# Editing a nanobody against a Longimicrobium cupin protein

Target, a cupin domain-containing protein from Longimicrobium sp.: MKRLSADPPAARAERPSTAVLHDEANVRVIAFHLLPGQQVPPHHSAGTVLVHVVSGTGTLRGDGAEETLGPGESAVYAPGETHSIQCGEGGPLHFLAIISPRPG

Starting nanobody: QVQLVESGGGLVQAGGSLRLSCAASRRTDGIDAMAWFRQAPGKEREFVAKILVGNSSTTYGDSVKGRFTISRDKGKNTVYLQMDSLKPEDTAVYYCAAIVLLWDPGEFIEKYYWGQGTQVTVSS

The target site combined hydrophobic strand residues (V20, L21, I30, F32), charged neighbors (K2, D23, R28) and a loop running from V40 to H44. Residues are numbered sequentially along each chain, without an antibody numbering scheme.

All structures and effects on binding were computed, and none was measured. Each mutant was made from and compared with the best design so far, called the reference.

## D29E and D32S

In CDR1, D29 grazed target R12, while D32 hydrogen-bonded to target T18 and packed against V20. The predicted effect of D29E and D32S on binding was negative.

The mutant could not be placed confidently on the target. Serine may have been too small to replace D32, although the two edits were not separated.

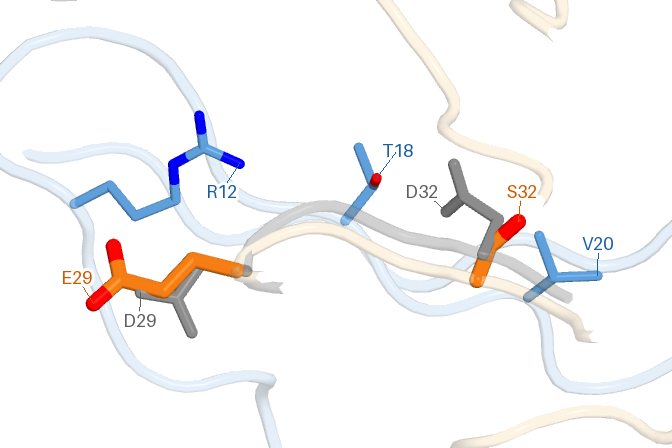
D32S and D29E are shown with target R12, T18 and V20, with old side chains gray, new ones orange and target residues blue. Here and below, any dashes link polar atoms that lie close in one sampled model; the description keeps to bonds found in a majority of the models.

## A33M and T59S

A33 in CDR1 had no consistent contact, and T59 in CDR2 hydrogen-bonded to target E24. The computed binding outcome for A33M and T59S, relative to the reference, was a large gain, and both edits were carried forward.

M33 packed against target D23, while S59 only brushed E24. Binder K50 gained a hydrogen bond to the D23 backbone, and binder W103 and F108 reached target I30 and P103, respectively. Binder E110 lost both a repulsive approach to target D23 and a salt bridge with R102. Methionine plausibly filled space that alanine had left empty, but T59S may have contributed.

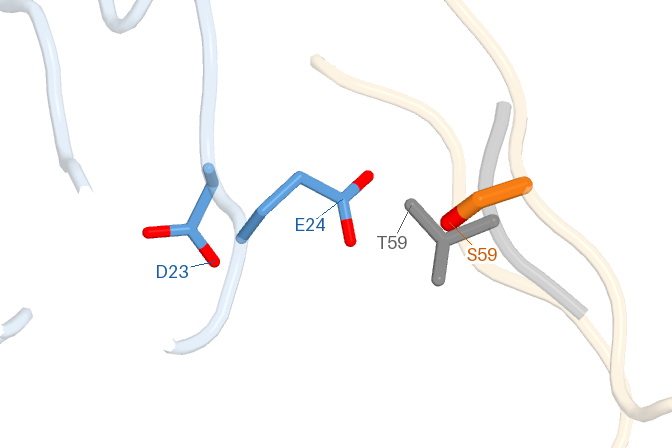
T59S is shown with target D23 and E24.

## N55D and F108V

N55 in CDR2 lay against target L21 and hydrogen-bonded to its backbone, while F108 in CDR3 rested on target P103. Once N55D and F108V were made, the modelled interaction was severely undermined.

D55 formed a salt bridge with target K2 in place of its L21 contacts, and V108 had no steady partner. The new charge pair apparently could not make up for what was lost at one or both positions.

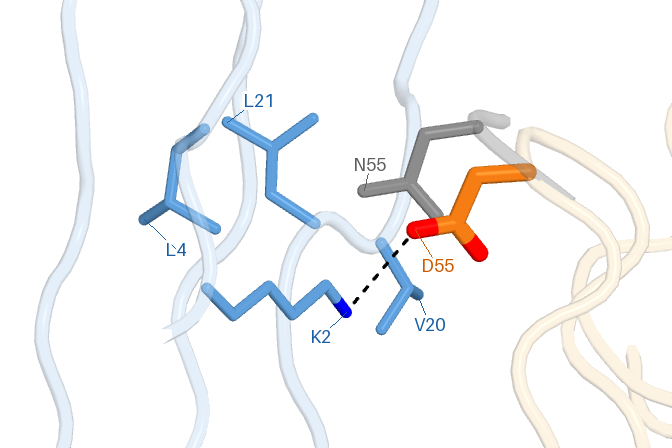
N55D is shown with target K2, L4, V20 and L21.

## L52F and L101Q

L52 in CDR2 sat against target V20, L21 and H22, and L101 in CDR3 against target R28. The predicted effect of L52F and L101Q on binding was strongly negative.

No reliable arrangement of the complex emerged. A rigid ring may have fitted the strand poorly, or polar glutamine may have been a poor substitute for leucine.

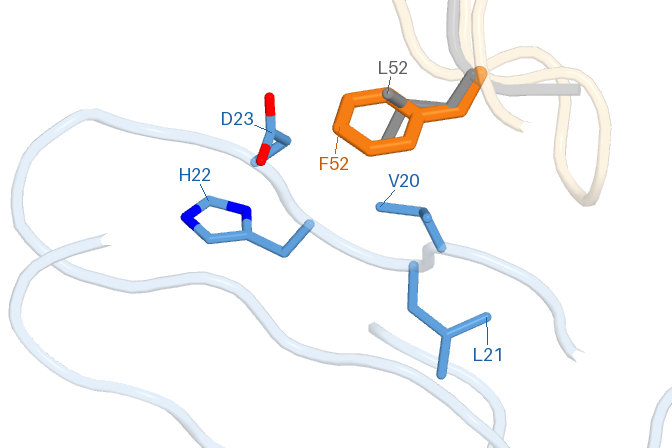
L52F, laid onto the reference pose, is shown with target V20, L21, H22 and D23.

## G30T and N55S

G30 in CDR1 lightly touched target R12 and R15, and binder N55 held target L21 through packing and a hydrogen bond. Against the reference, G30T and N55S gave a loss in predicted binding.

T30 grazed R12, and S55 only skimmed target V20 and L21. Hydrogen bonds from binder D32 to target T18 and binder S57 to target K2 disappeared. Serine was perhaps too short to keep either hold on L21, though replacing glycine could also have strained CDR1.

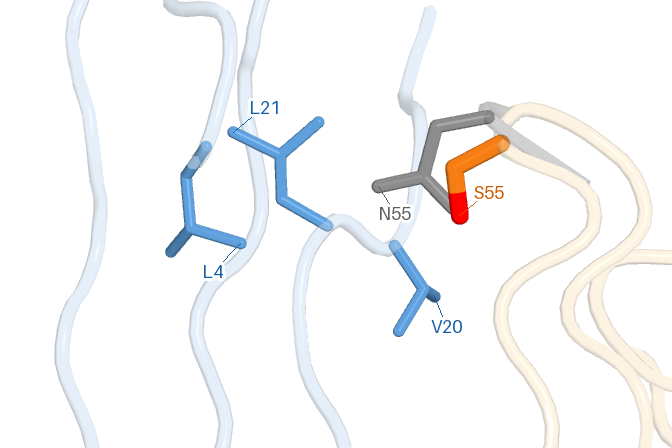
N55S is shown with target L4, V20 and L21.

## L52V and N55Q

Binder L52 covered target V20 to H22, next to the bond between binder N55 and the L21 backbone. With L52V and N55Q in place, the computed interaction was greatly weakened.

V52 touched the same residues, and Q55 still packed against L21 but bonded to the backbone of target S5. Binder D32, K50 and S57 lost hydrogen bonds to target T18, D23 and K2, respectively, while other contacts formed. Shortening one side chain and lengthening the other probably shifted how CDR2 sat.

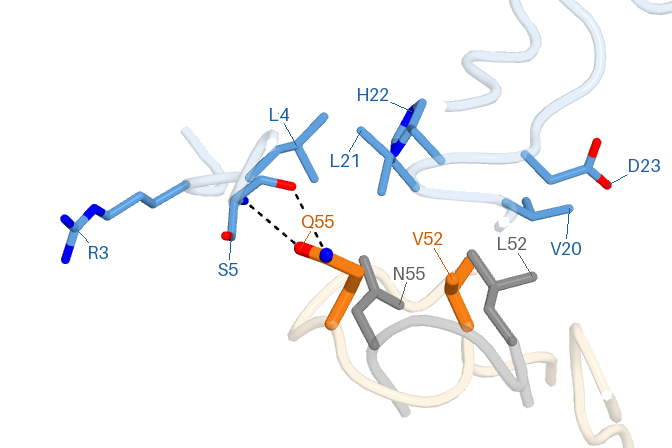
L52V and N55Q are shown with target S5 and V20 to D23.

## L101Y and G106R

Binder L101 leaned on target R28, and the backbone of binder G106 hydrogen-bonded to target P42 and H44. L101Y and G106R had a strongly negative effect on predicted binding.

Y101 packed against target I30, which binder W103 no longer touched, and R106 made no stable contact. Glycine may have allowed a close backbone approach that arginine could not, and tyrosine may have displaced W103.

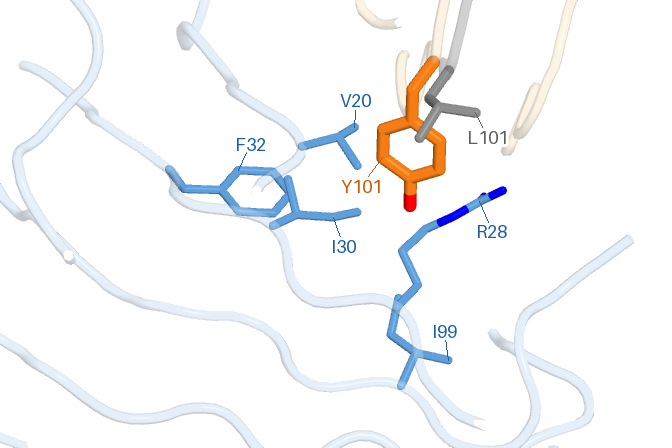
L101Y is shown with target V20, R28, I30 and F32.

## W103I and P105D

In CDR3, W103 spread across target T18, I30, F32, V40 and H43, and P105 met target P41. The computed binding outcome for W103I and P105D was a wash, so the reference was kept.

I103 packed against P41 and H43, and D105 had no lasting contact. Binder F108 picked up I30 and H43, while binder G106 traded its backbone pairing with target P42 for one with H44. These adjustments may have compensated for the missing tryptophan ring.

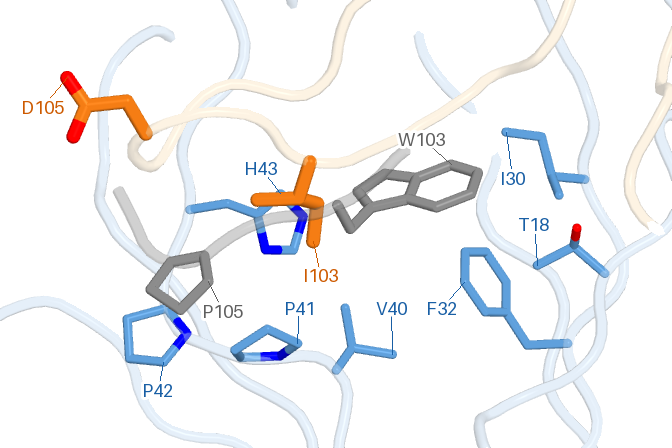
W103I and P105D are shown with target T18, I30, F32 and V40 to H43.

## D32F and L52T

Binder D32 contacted target T18 and V20, and binder L52 lay along target V20 to H22. Once D32F and L52T were made, the predicted interaction was badly undermined.

The mutant's position on the target was uncertain. Phenylalanine added bulk without a hydrogen-bonding group, and threonine reduced hydrophobic surface, so either could have spoiled the fit against the strand.

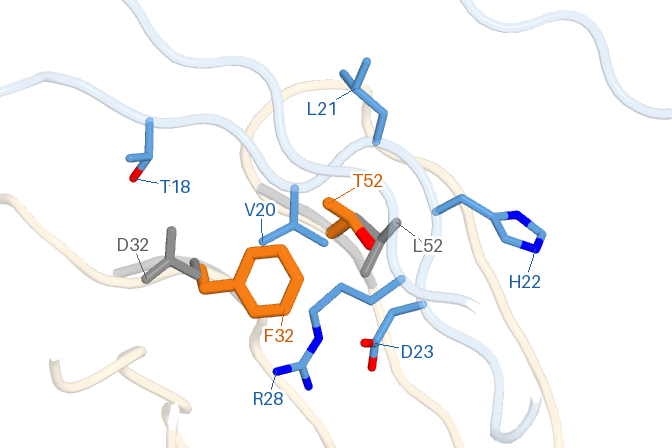
L52T and D32F, laid onto the reference pose, are shown with target T18, V20 to D23 and R28.

## D29P and G54D

Binder D29 made only glancing contact with target R12, as did binder G54 with target A19 and V20. The modelled effect of D29P and G54D on binding was negative.

P29 had no steady contact, and D54 packed against A19. Binder N55, L101 and W103 lost their packing against target L21, R28 and I30, respectively. Proline may have distorted CDR1, but the contacts did not identify the responsible edit.

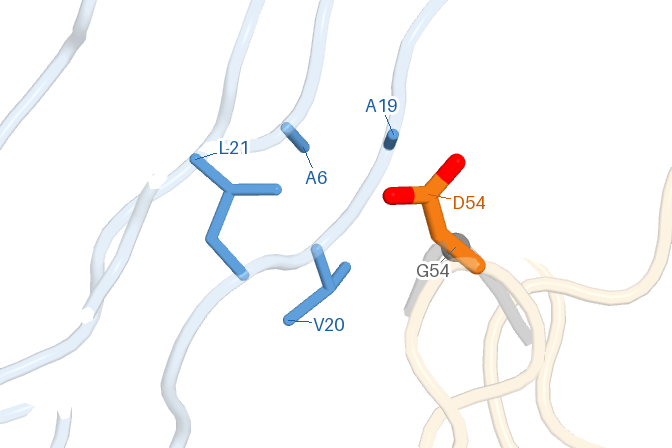
G54D is shown with target A6, A19, V20 and L21.

## L52Y and S57D

In CDR2, L52 packed along target V20 to H22, and S57 hydrogen-bonded to target K2. Compared with the reference, the predicted binding outcome for L52Y and S57D was a loss.

D57 formed a salt bridge with K2. Y52 kept V20 but left L21 and H22 to pack against and hydrogen-bond to target D23. Binder M33 lost its packing against D23, and binder K50 its bond to the D23 backbone. Tyrosine probably intruded on a spot that its neighbors already served.

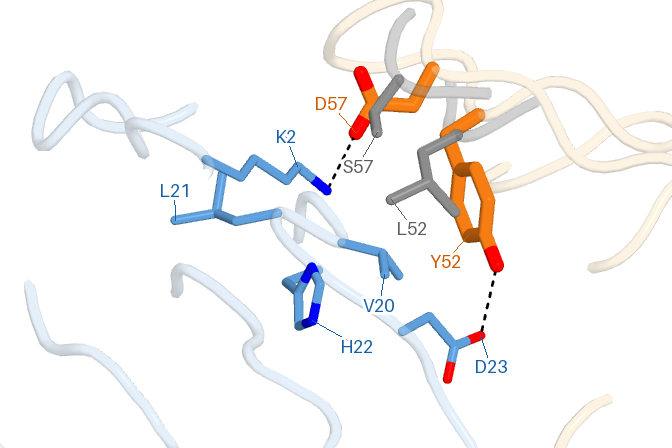
L52Y and S57D are shown with target K2 and V20 to D23.

## G54E and P105Y

Binder G54 skimmed target A19 and V20, and binder P105 rested on target P41. After G54E and P105Y, the computed interaction was essentially preserved, and neither edit was kept.

E54 packed against A19, while Y105 found no regular partner. Binder W103 took up P41, and binder D32 lost its bond to target T18. Gains and losses appeared to cancel.

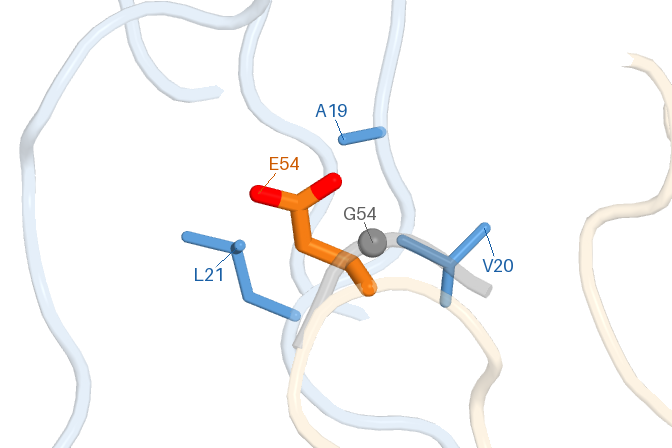
G54E is shown with target A19, V20 and L21.

## G54W and N55V

Binder G54 lay close to target A19 and V20, and binder N55 both packed against and hydrogen-bonded to target L21. The predicted effect of G54W and N55V on binding was neutral, leaving the reference unchanged.

W54 reached target P9 and A19, and V55 packed against L21 without the hydrogen bond. That bond seemed dispensable here, possibly because the added hydrophobic contact offset it.

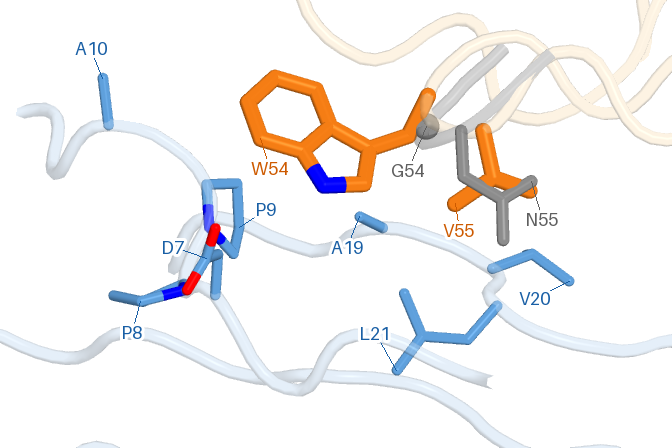
G54W and N55V are shown with target P9, A19, V20 and L21.

## G54V and D104S

Binder G54 grazed target A19 and V20, and binder D104 grazed target P42 and H43. For G54V and D104S, the modelled binding outcome was a wash, and the reference stood.

V54 packed against target A19 and L21, and S104 brushed P41 and P42. Binder N55 lost its L21 packing and binder D32 its bond to target T18, so the mutant seemed only to exchange contacts.

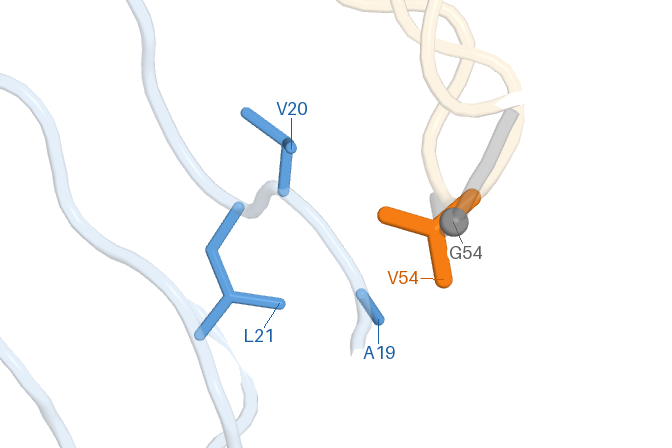
G54V is shown with target A19, V20 and L21.

## S57D and E110D

Binder S57 hydrogen-bonded to target K2, and E110 in CDR3 formed a salt bridge with target R28. Once S57D and E110D were made, the predicted interaction was strengthened, and this mutant became the reference.

D57 packed against K2 and formed a salt bridge with it, while the shorter D110 retained R28. Binder L101 moved from R28 to target I30, and binder W103 from I30 to target P16 and P41. The charge pair with K2 probably helped, and L52Y may have masked that benefit earlier, but E110D could also account for the gain.

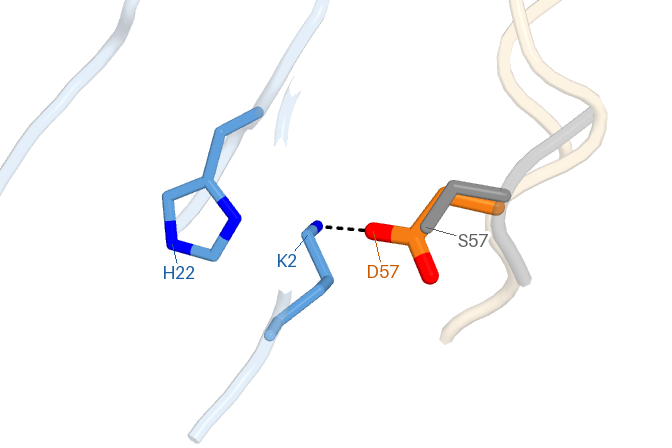
S57D is shown with target K2 and H22.

## G30V and D32G

Binder G30 lightly touched target R12, while binder D32 bonded to target T18 and packed against V20. The computed effect of G30V and D32G on binding was negative.

V30 still only grazed R12, and G32 kept just a faint contact with V20. Binder G106 also lost its backbone pairing with target H44. Removing the aspartate side chain was a likely cause, although position 30 may also have needed glycine's flexibility.

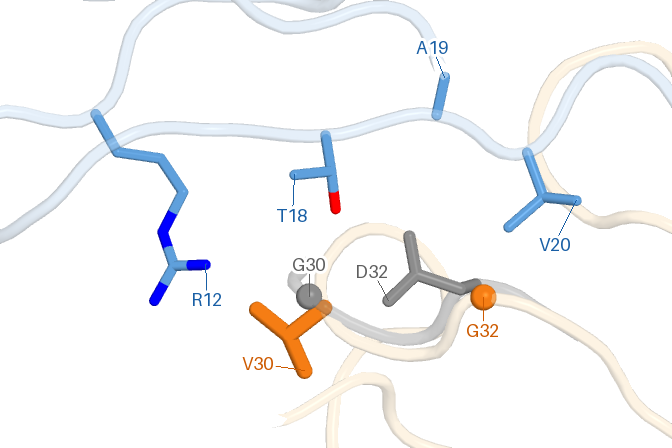
D32G and G30V are shown with target R12, T18, A19 and V20.

## A33M, S57D, T59S and E110D together

The best design overall carried these four edits: QVQLVESGGGLVQAGGSLRLSCAASRRTDGIDMMAWFRQAPGKEREFVAKILVGNSDTSYGDSVKGRFTISRDKGKNTVYLQMDSLKPEDTAVYYCAAIVLLWDPGEFIDKYYWGQGTQVTVSS

Its predicted binding was far better than that of the starting nanobody, and its interface was modelled with confidence.

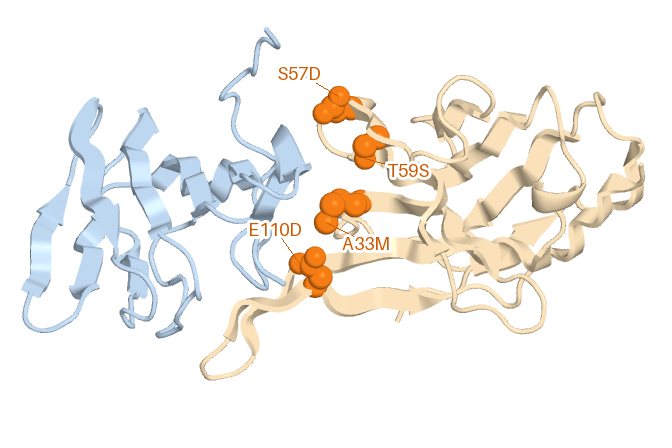
The whole final complex is shown with the target pale blue, the binder pale orange and the side chains changed by A33M, S57D, T59S and E110D as orange spheres.

## What the predictions favored

Edits always came in pairs, so preferences at single positions remained inferences. Along the target strand from T18 to D23, the predictions favored a binder with aspartate at 32, methionine at 33 and leucine at 52, with binder K50 pairing with target D23. They also favored aspartates at binder positions 57 and 110, opposite target K2 and R28.

In CDR3, hydrophobic L101, W103 and F108 covered the surface around target I30 and F32, while G106 brought its backbone to target H44. Binder positions 54 and 103 to 105 accepted some substitutions without a predicted gain. Position 55 suited asparagine, or valine alongside W54.

The changes to avoid were replacing binder L52 with a smaller or aromatic residue and replacing binder D32, since every such mutant was predicted to bind worse. Mutants altering binder D29, G30, L101, G106 or F108 also fell behind, although their partner edits may have been to blame. A new salt bridge was not enough when existing packing and backbone hydrogen bonds were lost.